Target, a DUF4406 domain-containing protein from Eubacteriales: MTNTKNKLVYICHEFGGKQENADKVAELIKKLIKVYSNICFLSPHHATGFFYHDVKYDKGMEYCLTLLDMCDEMWVFGSKSMSKGCLIEKEYCRKYKIPIVEKG

Starting nanobody: QVQLVESGGGLVQAGGSLRLSCAASGSIPSSNLSGWYRQAPGKQRELVAAIVTPGLIAYADSVKGRFTISRDNAKNTVYLQMNSLKPGDTAVYYCNLDFKRGGKYYDYWGQGTQVTVSS

Modelled complex:
């Protein structure tokens, strides 16, 4: 039988400090939990996004990467997977051997 | 008000090199997210490279190993060193700069510089 421990998955999605992107990720996760009962999804937009404008860009990225380091893998969503922030996160995953799953 | 001015584009033979510069006019925070995008005729604009700090840089797979992004905060300038150029690198290259100031998010684009790589 498989391990019942949840896998922790980082959601890579464009943000830019915009509530509409956070809302998109919230709706996405609501759909994902109906399909993946053994996955805990981590949204950096909801964990660090509410103070996005209160910190410098490099510090904000540092917080997101700290969260990513705790995750088992990163899932990349949206046609905007080429956002600068997402590209930085993908390179981080490659360097530290965190699996990347392209979800579209 | 910030304006971004790209320079360094032009016509070059395949295998050649070009260095693009993007100078920002005005006051910008040293903590910013800078990048280069490109758009070839009939194609969607694509991200080429991004930089937050010297330790937080990323490249599109199609340019990795050939292009190098860097930033000089004292000059408010972002660079793209393009080596081993291929005809497929032909595009208009755009500089993009994001930063935060006074509780607001700012997103600026340059007007672009043409890079043409002949075979």
């Amino acid at each position: 039988m498989t391990n019942t421990k949840n896998k922790l998955v980082y959601i890579c999605h464009e943000f830019g400090g915009k509530q509409e992107n956070a809302d998109k990720v919230a709706e996405l996760i609501k759909k994902l939990i109906k399909v993946y009962s053994n996955i805990c999804f981590l949204s950096p937009h909801h964990a660090t996004g509410f103070f996005y404008h209160d910190v410098k860009y490099d510090k904000g990225m540092e917080y997101c990467l700290t969260l990513l380091d705790m995750c088992d893998e990163m899932w990349v969503f949206g046609s905007k997977s080429m956002s600068k922030g997402c590209l930085i996160e993908k390179e981080y995953c490659r360097k530290y051997k965190i699996p990347i799953v392209e979800k579209g | 008000q910030v304006q971004l001015v790209e320079s360094g584009g032009g016509l070059v033979q395949a295998g050649g090199s070009l260095r693009l510069s993007c100078a920002a006019s005005g006051s910008i925070p040293s903590s910013n997210l800078s990048g280069w995008y490109r758009q070839a005729p009939g194609k969607q604009r694509e991200l080429v490279a991004a930089i937050v700090t010297p330790g937080l840089i990323a490249y599109a797979d199609s340019v990795k190993g050939r292009f190098t992004i860097s930033r000089d905060n004292a000059k408010n300038t972002v660079y793209l060193q393009m080596n081993s150029l291929k005809p497929g690198d032909t595009a208009v290259y755009y500089c993009n700069l994001d930063f935060k100031r006074g509780g607001k998010y700012y997103d600026y684009w340059g007007q672009g510089t043409q890079v043409t790589v002949s075979s």

The site has two patches. Target Y52, H53 and K56 to D58 meet the binder's CDR1 and CDR3, while the helix carrying target K84, L87, I88, E91 and R94 faces CDR2 and the framework. Target K84 forms a salt bridge with binder D98 and a hydrogen bond with binder N96. Numbering is sequential along each chain, rather than by an antibody scheme.

All structures and binding outcomes here are computed predictions, not laboratory measurements. Each trial changes the binder and is compared with the baseline, the best design so far.

Trial 1, G103Q in CDR3, is predicted to be beneficial. The glycine only grazes target H53, whereas the glutamine rests against it and adds a backbone hydrogen bond. Giving the loop a side chain to meet that ring probably explains the gain. Q103 joins the baseline.

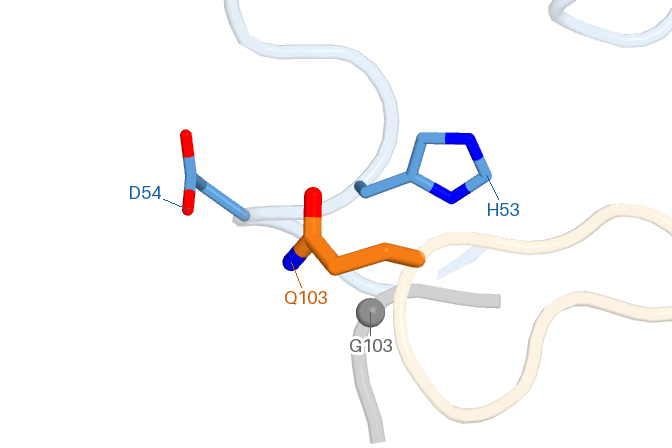
G103Q beside target H53 and D54, with the old side chain in gray, the new one in orange and target residues in blue. In every panel, a dashed line is a polar contact in that particular model; the discussion ignores those that don't recur across predictions.

In trial 2, I57T in CDR2 is predicted to be neutral. Both side chains only skim target I88 and E91, so the smaller, polar threonine has little to disturb there. Binder Q103 loses its hold on target H53 without an evident cost. The baseline stays.

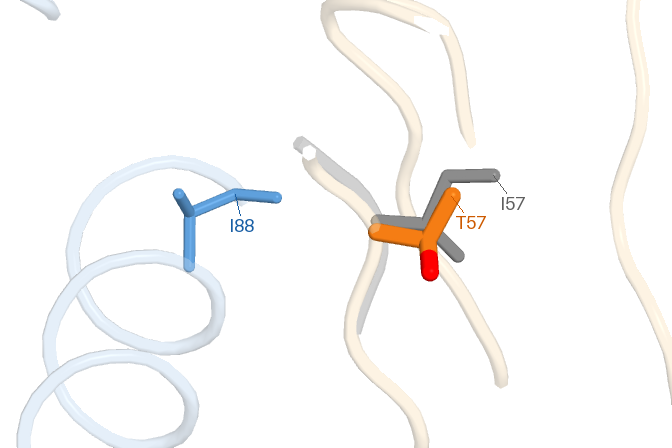
I57T near target I88.

Trial 3 makes S31T+S34R in CDR1, which is computed to be strongly unfavorable. The variant cannot be placed reliably on the target. S31 had hydrogen-bonded to target Y57 and D58, and S34 lay at the edge of target K84. A branched threonine might crowd the former spot, or arginine might repel the lysine, but the two cannot be separated.

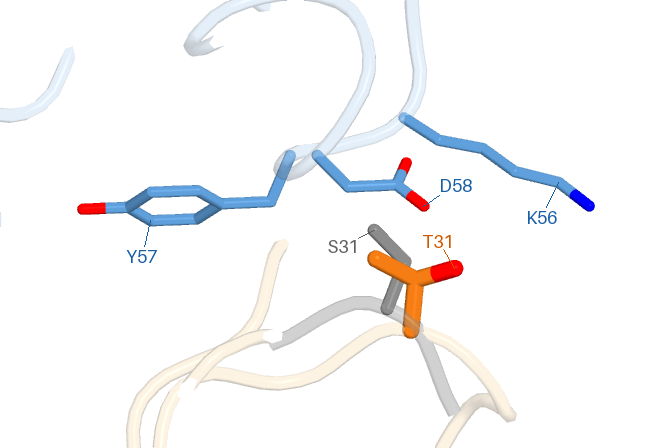
S31T with target K56, Y57 and D58.

For trial 4, G55R+A58G in CDR2, the computed effect is favorable. Binder position 55 has no consistent contact before or after. A58 lay against target L87, I88 and E91, which glycine hardly reaches, and binder L56 and K64 now gain contact with target D58 and E91, respectively. Removing the methyl group may let CDR2 settle differently, though R55 could also contribute. Both changes carry forward.

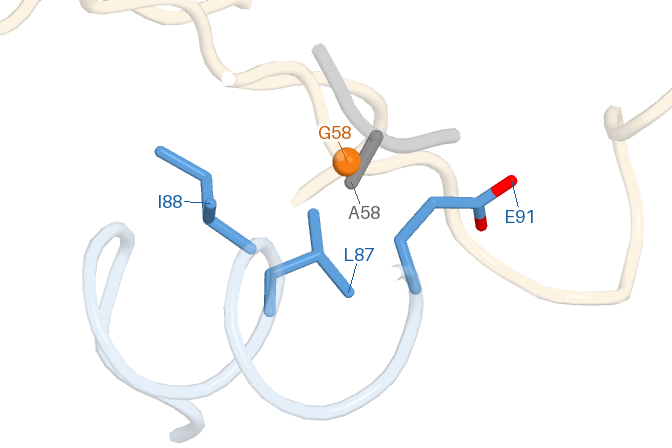
A58G facing target L87, I88 and E91.

G58Y, trial 5, is predicted to be strongly deleterious. The tyrosine does contact target L87 and I88, but binder A50 comes away from target K84 and I88, and binder L47 from target M82. The ring seems to act as a wedge, making contacts of its own at its neighbors' expense.

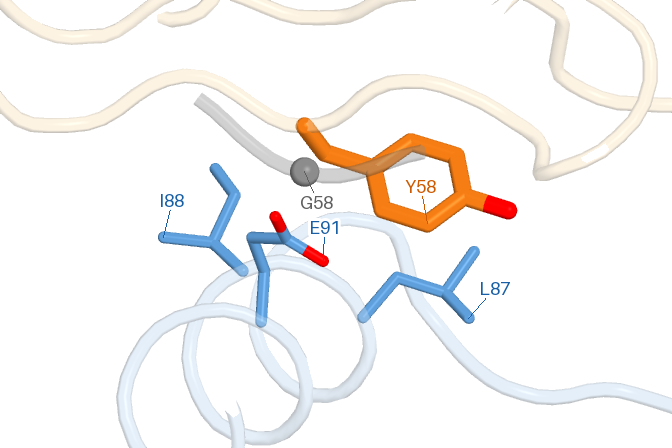
G58Y facing target L87, I88 and E91.

Trial 6, N96D+D98M in CDR3, is computed to be unfavorable. The salt bridge to target K84 moves from binder position 98 to 96, replacing the asparagine's hydrogen bond, while methionine simply lies along the lysine. Contacts with target M82, E91 and H53 drop away elsewhere. The charge's position may matter as much as its presence.

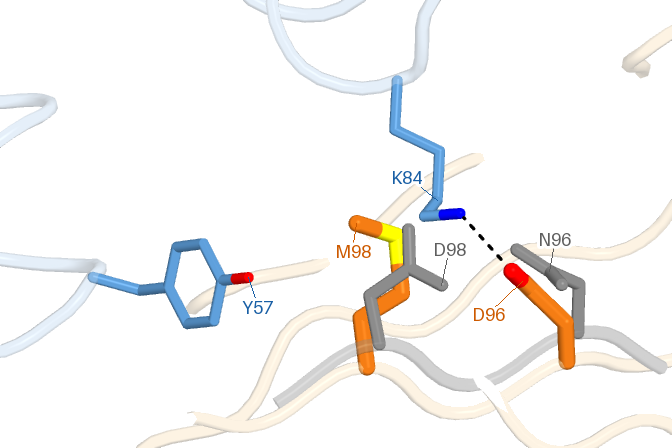
N96D+D98M with target Y57 and K84.

In trial 7, G58W+Q103F is predicted to be highly deleterious, and no dependable binding arrangement emerges. Tryptophan brings even more bulk than tyrosine to the spot facing target L87 and I88, so crowding is plausible. Phenylalanine also replaces the glutamine against target H53, and its share is unknown.

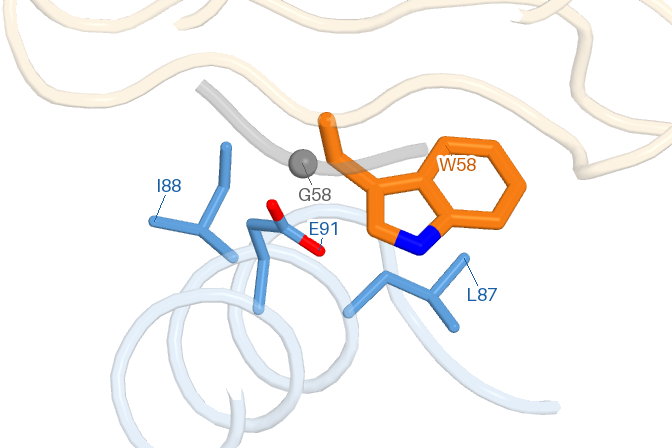
G58W facing target L87, I88 and E91.

Trial 8 restores the starting residues with G58A+Q103G and is computed to be very unfavorable. Alanine regains target L87, I88 and E91, while glycine largely lets go of target H53. Binder V52, L56 and K64 also lose contacts. R55 is still present, so it appears unable to sustain the earlier gains alone.

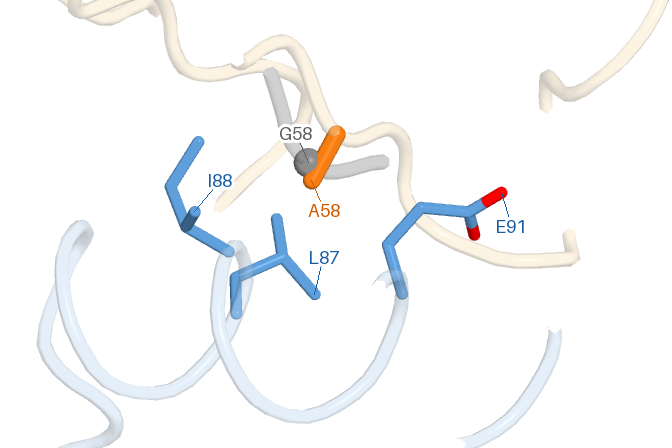
G58A facing target L87, I88 and E91.

The prediction for trial 9, N96D+K100F in CDR3, is deleterious. D96 again forms a salt bridge with target K84. Phenylalanine sits among target Y52, H53 and Y57, but cannot donate the lysine's hydrogen bonds to the backbone of target Y52 and V55. That loss is a plausible cause, although N96D is shared with trial 6 and may also cost something.

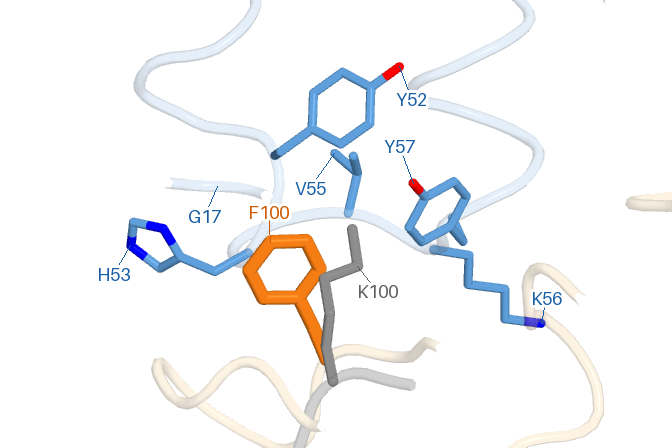
K100F with target G17, Y52, H53, V55, K56 and Y57.

G58L+G102E, trial 10, is computed to be severely unfavorable, leaving the binder's position uncertain. Both glycines had only brushed the target, G58 at the helix and G102 at H53. Leucine fits the pattern of poorly tolerated bulk at binder position 58, but glutamate could also disturb the CDR3 turn.

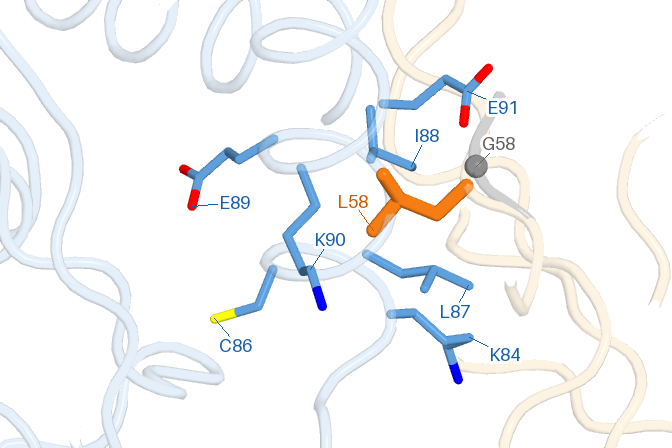
G58L, with the variant overlaid on the earlier design's pose, beside target K84 and C86 through E91.

Trial 11, A50S+Y59L in CDR2, is predicted to be neutral. Serine keeps the alanine's contacts with target K84 and I88 and adds a hydrogen bond to the K84 backbone. L59 gains a backbone hydrogen bond to target R94, which tyrosine only grazed. Losses at target D58, E91 and G16 may offset these additions. Neither change is kept.

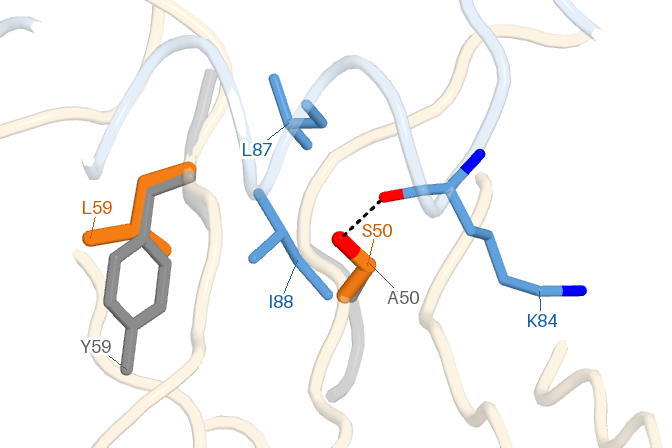
A50S+Y59L with target K84, L87 and I88.

In trial 12, S31R+L56V is predicted to be strongly deleterious, with no trustworthy placement of the binder. Arginine replaces a small CDR1 residue nestled against target K56 and Y57, possibly adding both crowding and repulsion. Valine shortens a CDR2 side chain that reached target D58 and M61. Either could be responsible.

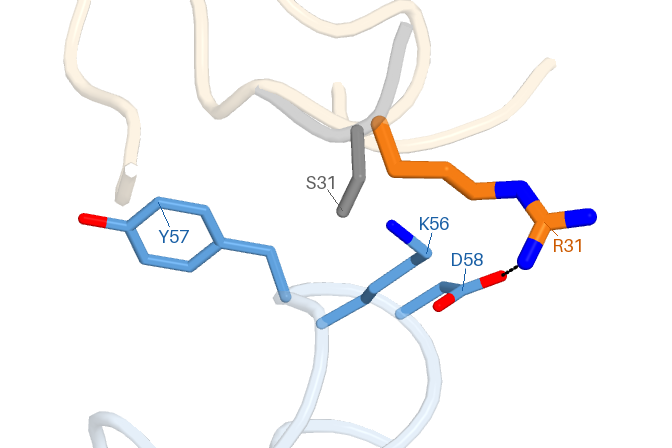
S31R with target K56, Y57 and D58.

Trial 13, I57T+Y105R, is computed to be favorable. Binder position 57 stays peripheral. In CDR3, arginine keeps the tyrosine's contact with target G16 and trades contact with target Y52 for a hydrogen bond to target Y57, despite the like charge of target K18 nearby. Binder S31 also recovers its hydrogen bonds to target D58. Since I57T was neutral on an earlier baseline, Y105R is the likelier contributor. Both enter the baseline.

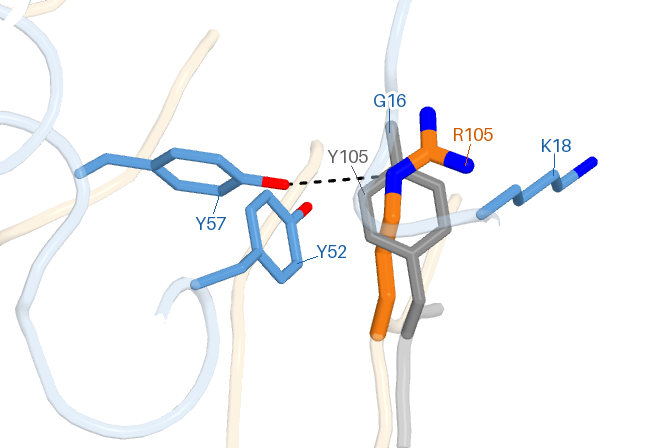
Y105R with target G16, K18, Y52 and Y57.

For trial 14, L33D+R105P, the predicted effect is severely deleterious. In CDR1, aspartate still touches target Y57 and K84, but puts a charge where leucine offered a nonpolar surface, and gains no salt bridge. Proline gives up the arginine's hydrogen bond to target Y57 and may constrain CDR3. Binder S31 loses its hydrogen bonds to the target backbone as well.

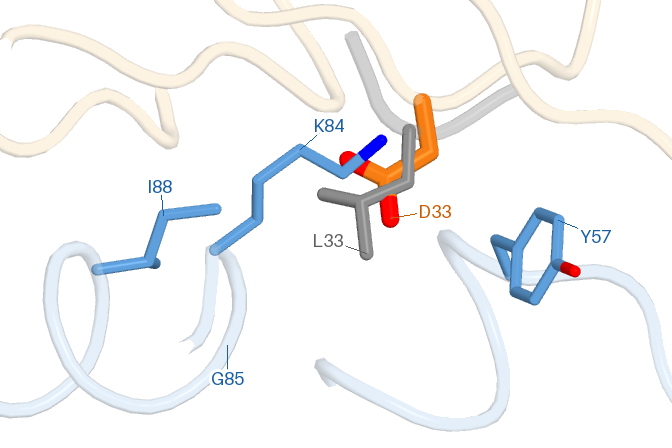
L33D with target Y57, K84, G85 and I88.

S34N+Y59A, trial 15, is predicted to be neutral. Asparagine, like serine, remains at the fringe of target K84. Alanine loses the backbone hydrogen bond that binder Y59 makes to target R94 in this baseline. As in trial 11, the aromatic ring seems dispensable. The baseline is unchanged.

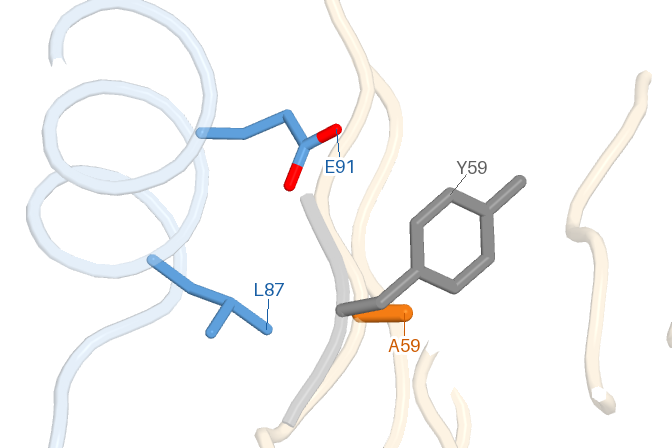
Y59A near target L87 and E91.

Trial 16, K100Y+K104S in CDR3, is computed to be strongly unfavorable. Tyrosine contacts target Y52, H53 and Y57 and hydrogen-bonds to the backbone of target G17, but the lysine's bonds to the backbone of target Y52 and V55 disappear. Binder R105 also loses its bond to target Y57. K104 hardly touched the target, and serine makes no lasting contact, so position 100 is the likelier cause.

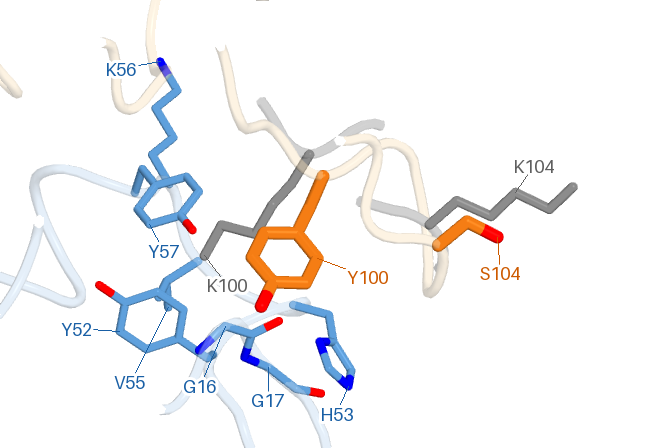
K100Y+K104S with target G16, G17, Y52, H53, V55, K56 and Y57.

The best design comes from trial 13 and carries G55R+I57T+A58G+G103Q+Y105R. It is predicted to be much better than the start, with a confidently modelled interface.

Final nanobody: QVQLVESGGGLVQAGGSLRLSCAASGSIPSSNLSGWYRQAPGKQRELVAAIVTPRLTGYADSVKGRFTISRDNAKNTVYLQMNSLKPGDTAVYYCNLDFKRGQKRYDYWGQGTQVTVSS

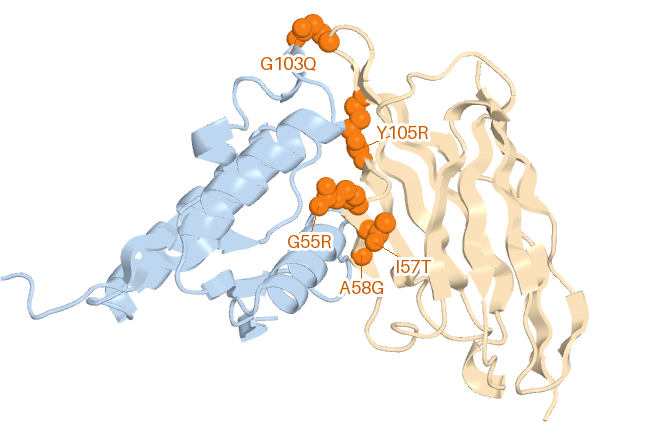
The final complex, with the target in pale blue, the binder in pale orange and side chains that differ from the start as orange spheres.

Around target Y52 to D58, the predictions favor well-placed hydrogen-bonding groups: a small serine at binder position 31, a lysine at 100 reaching the target backbone, a glutamine at 103 against target H53, and probably an arginine at 105 for target Y57. Binder L33 supplies a nonpolar surface between target Y57 and K84, and binder N96 and D98 hold that lysine.

Along the target helix, the favored binder has nonpolar L47 and V52, a small residue at 50 and glycine at 58, with binder D61 and K64 pairing with target R94 and E91. Binder positions 57 and 59 appear tolerant. The clearest thing to avoid is bulk at binder position 58. Larger residues at 31, aromatics at 100, aspartate at 33 or 96 and proline at 105 also look risky, though each was tried only alongside another change.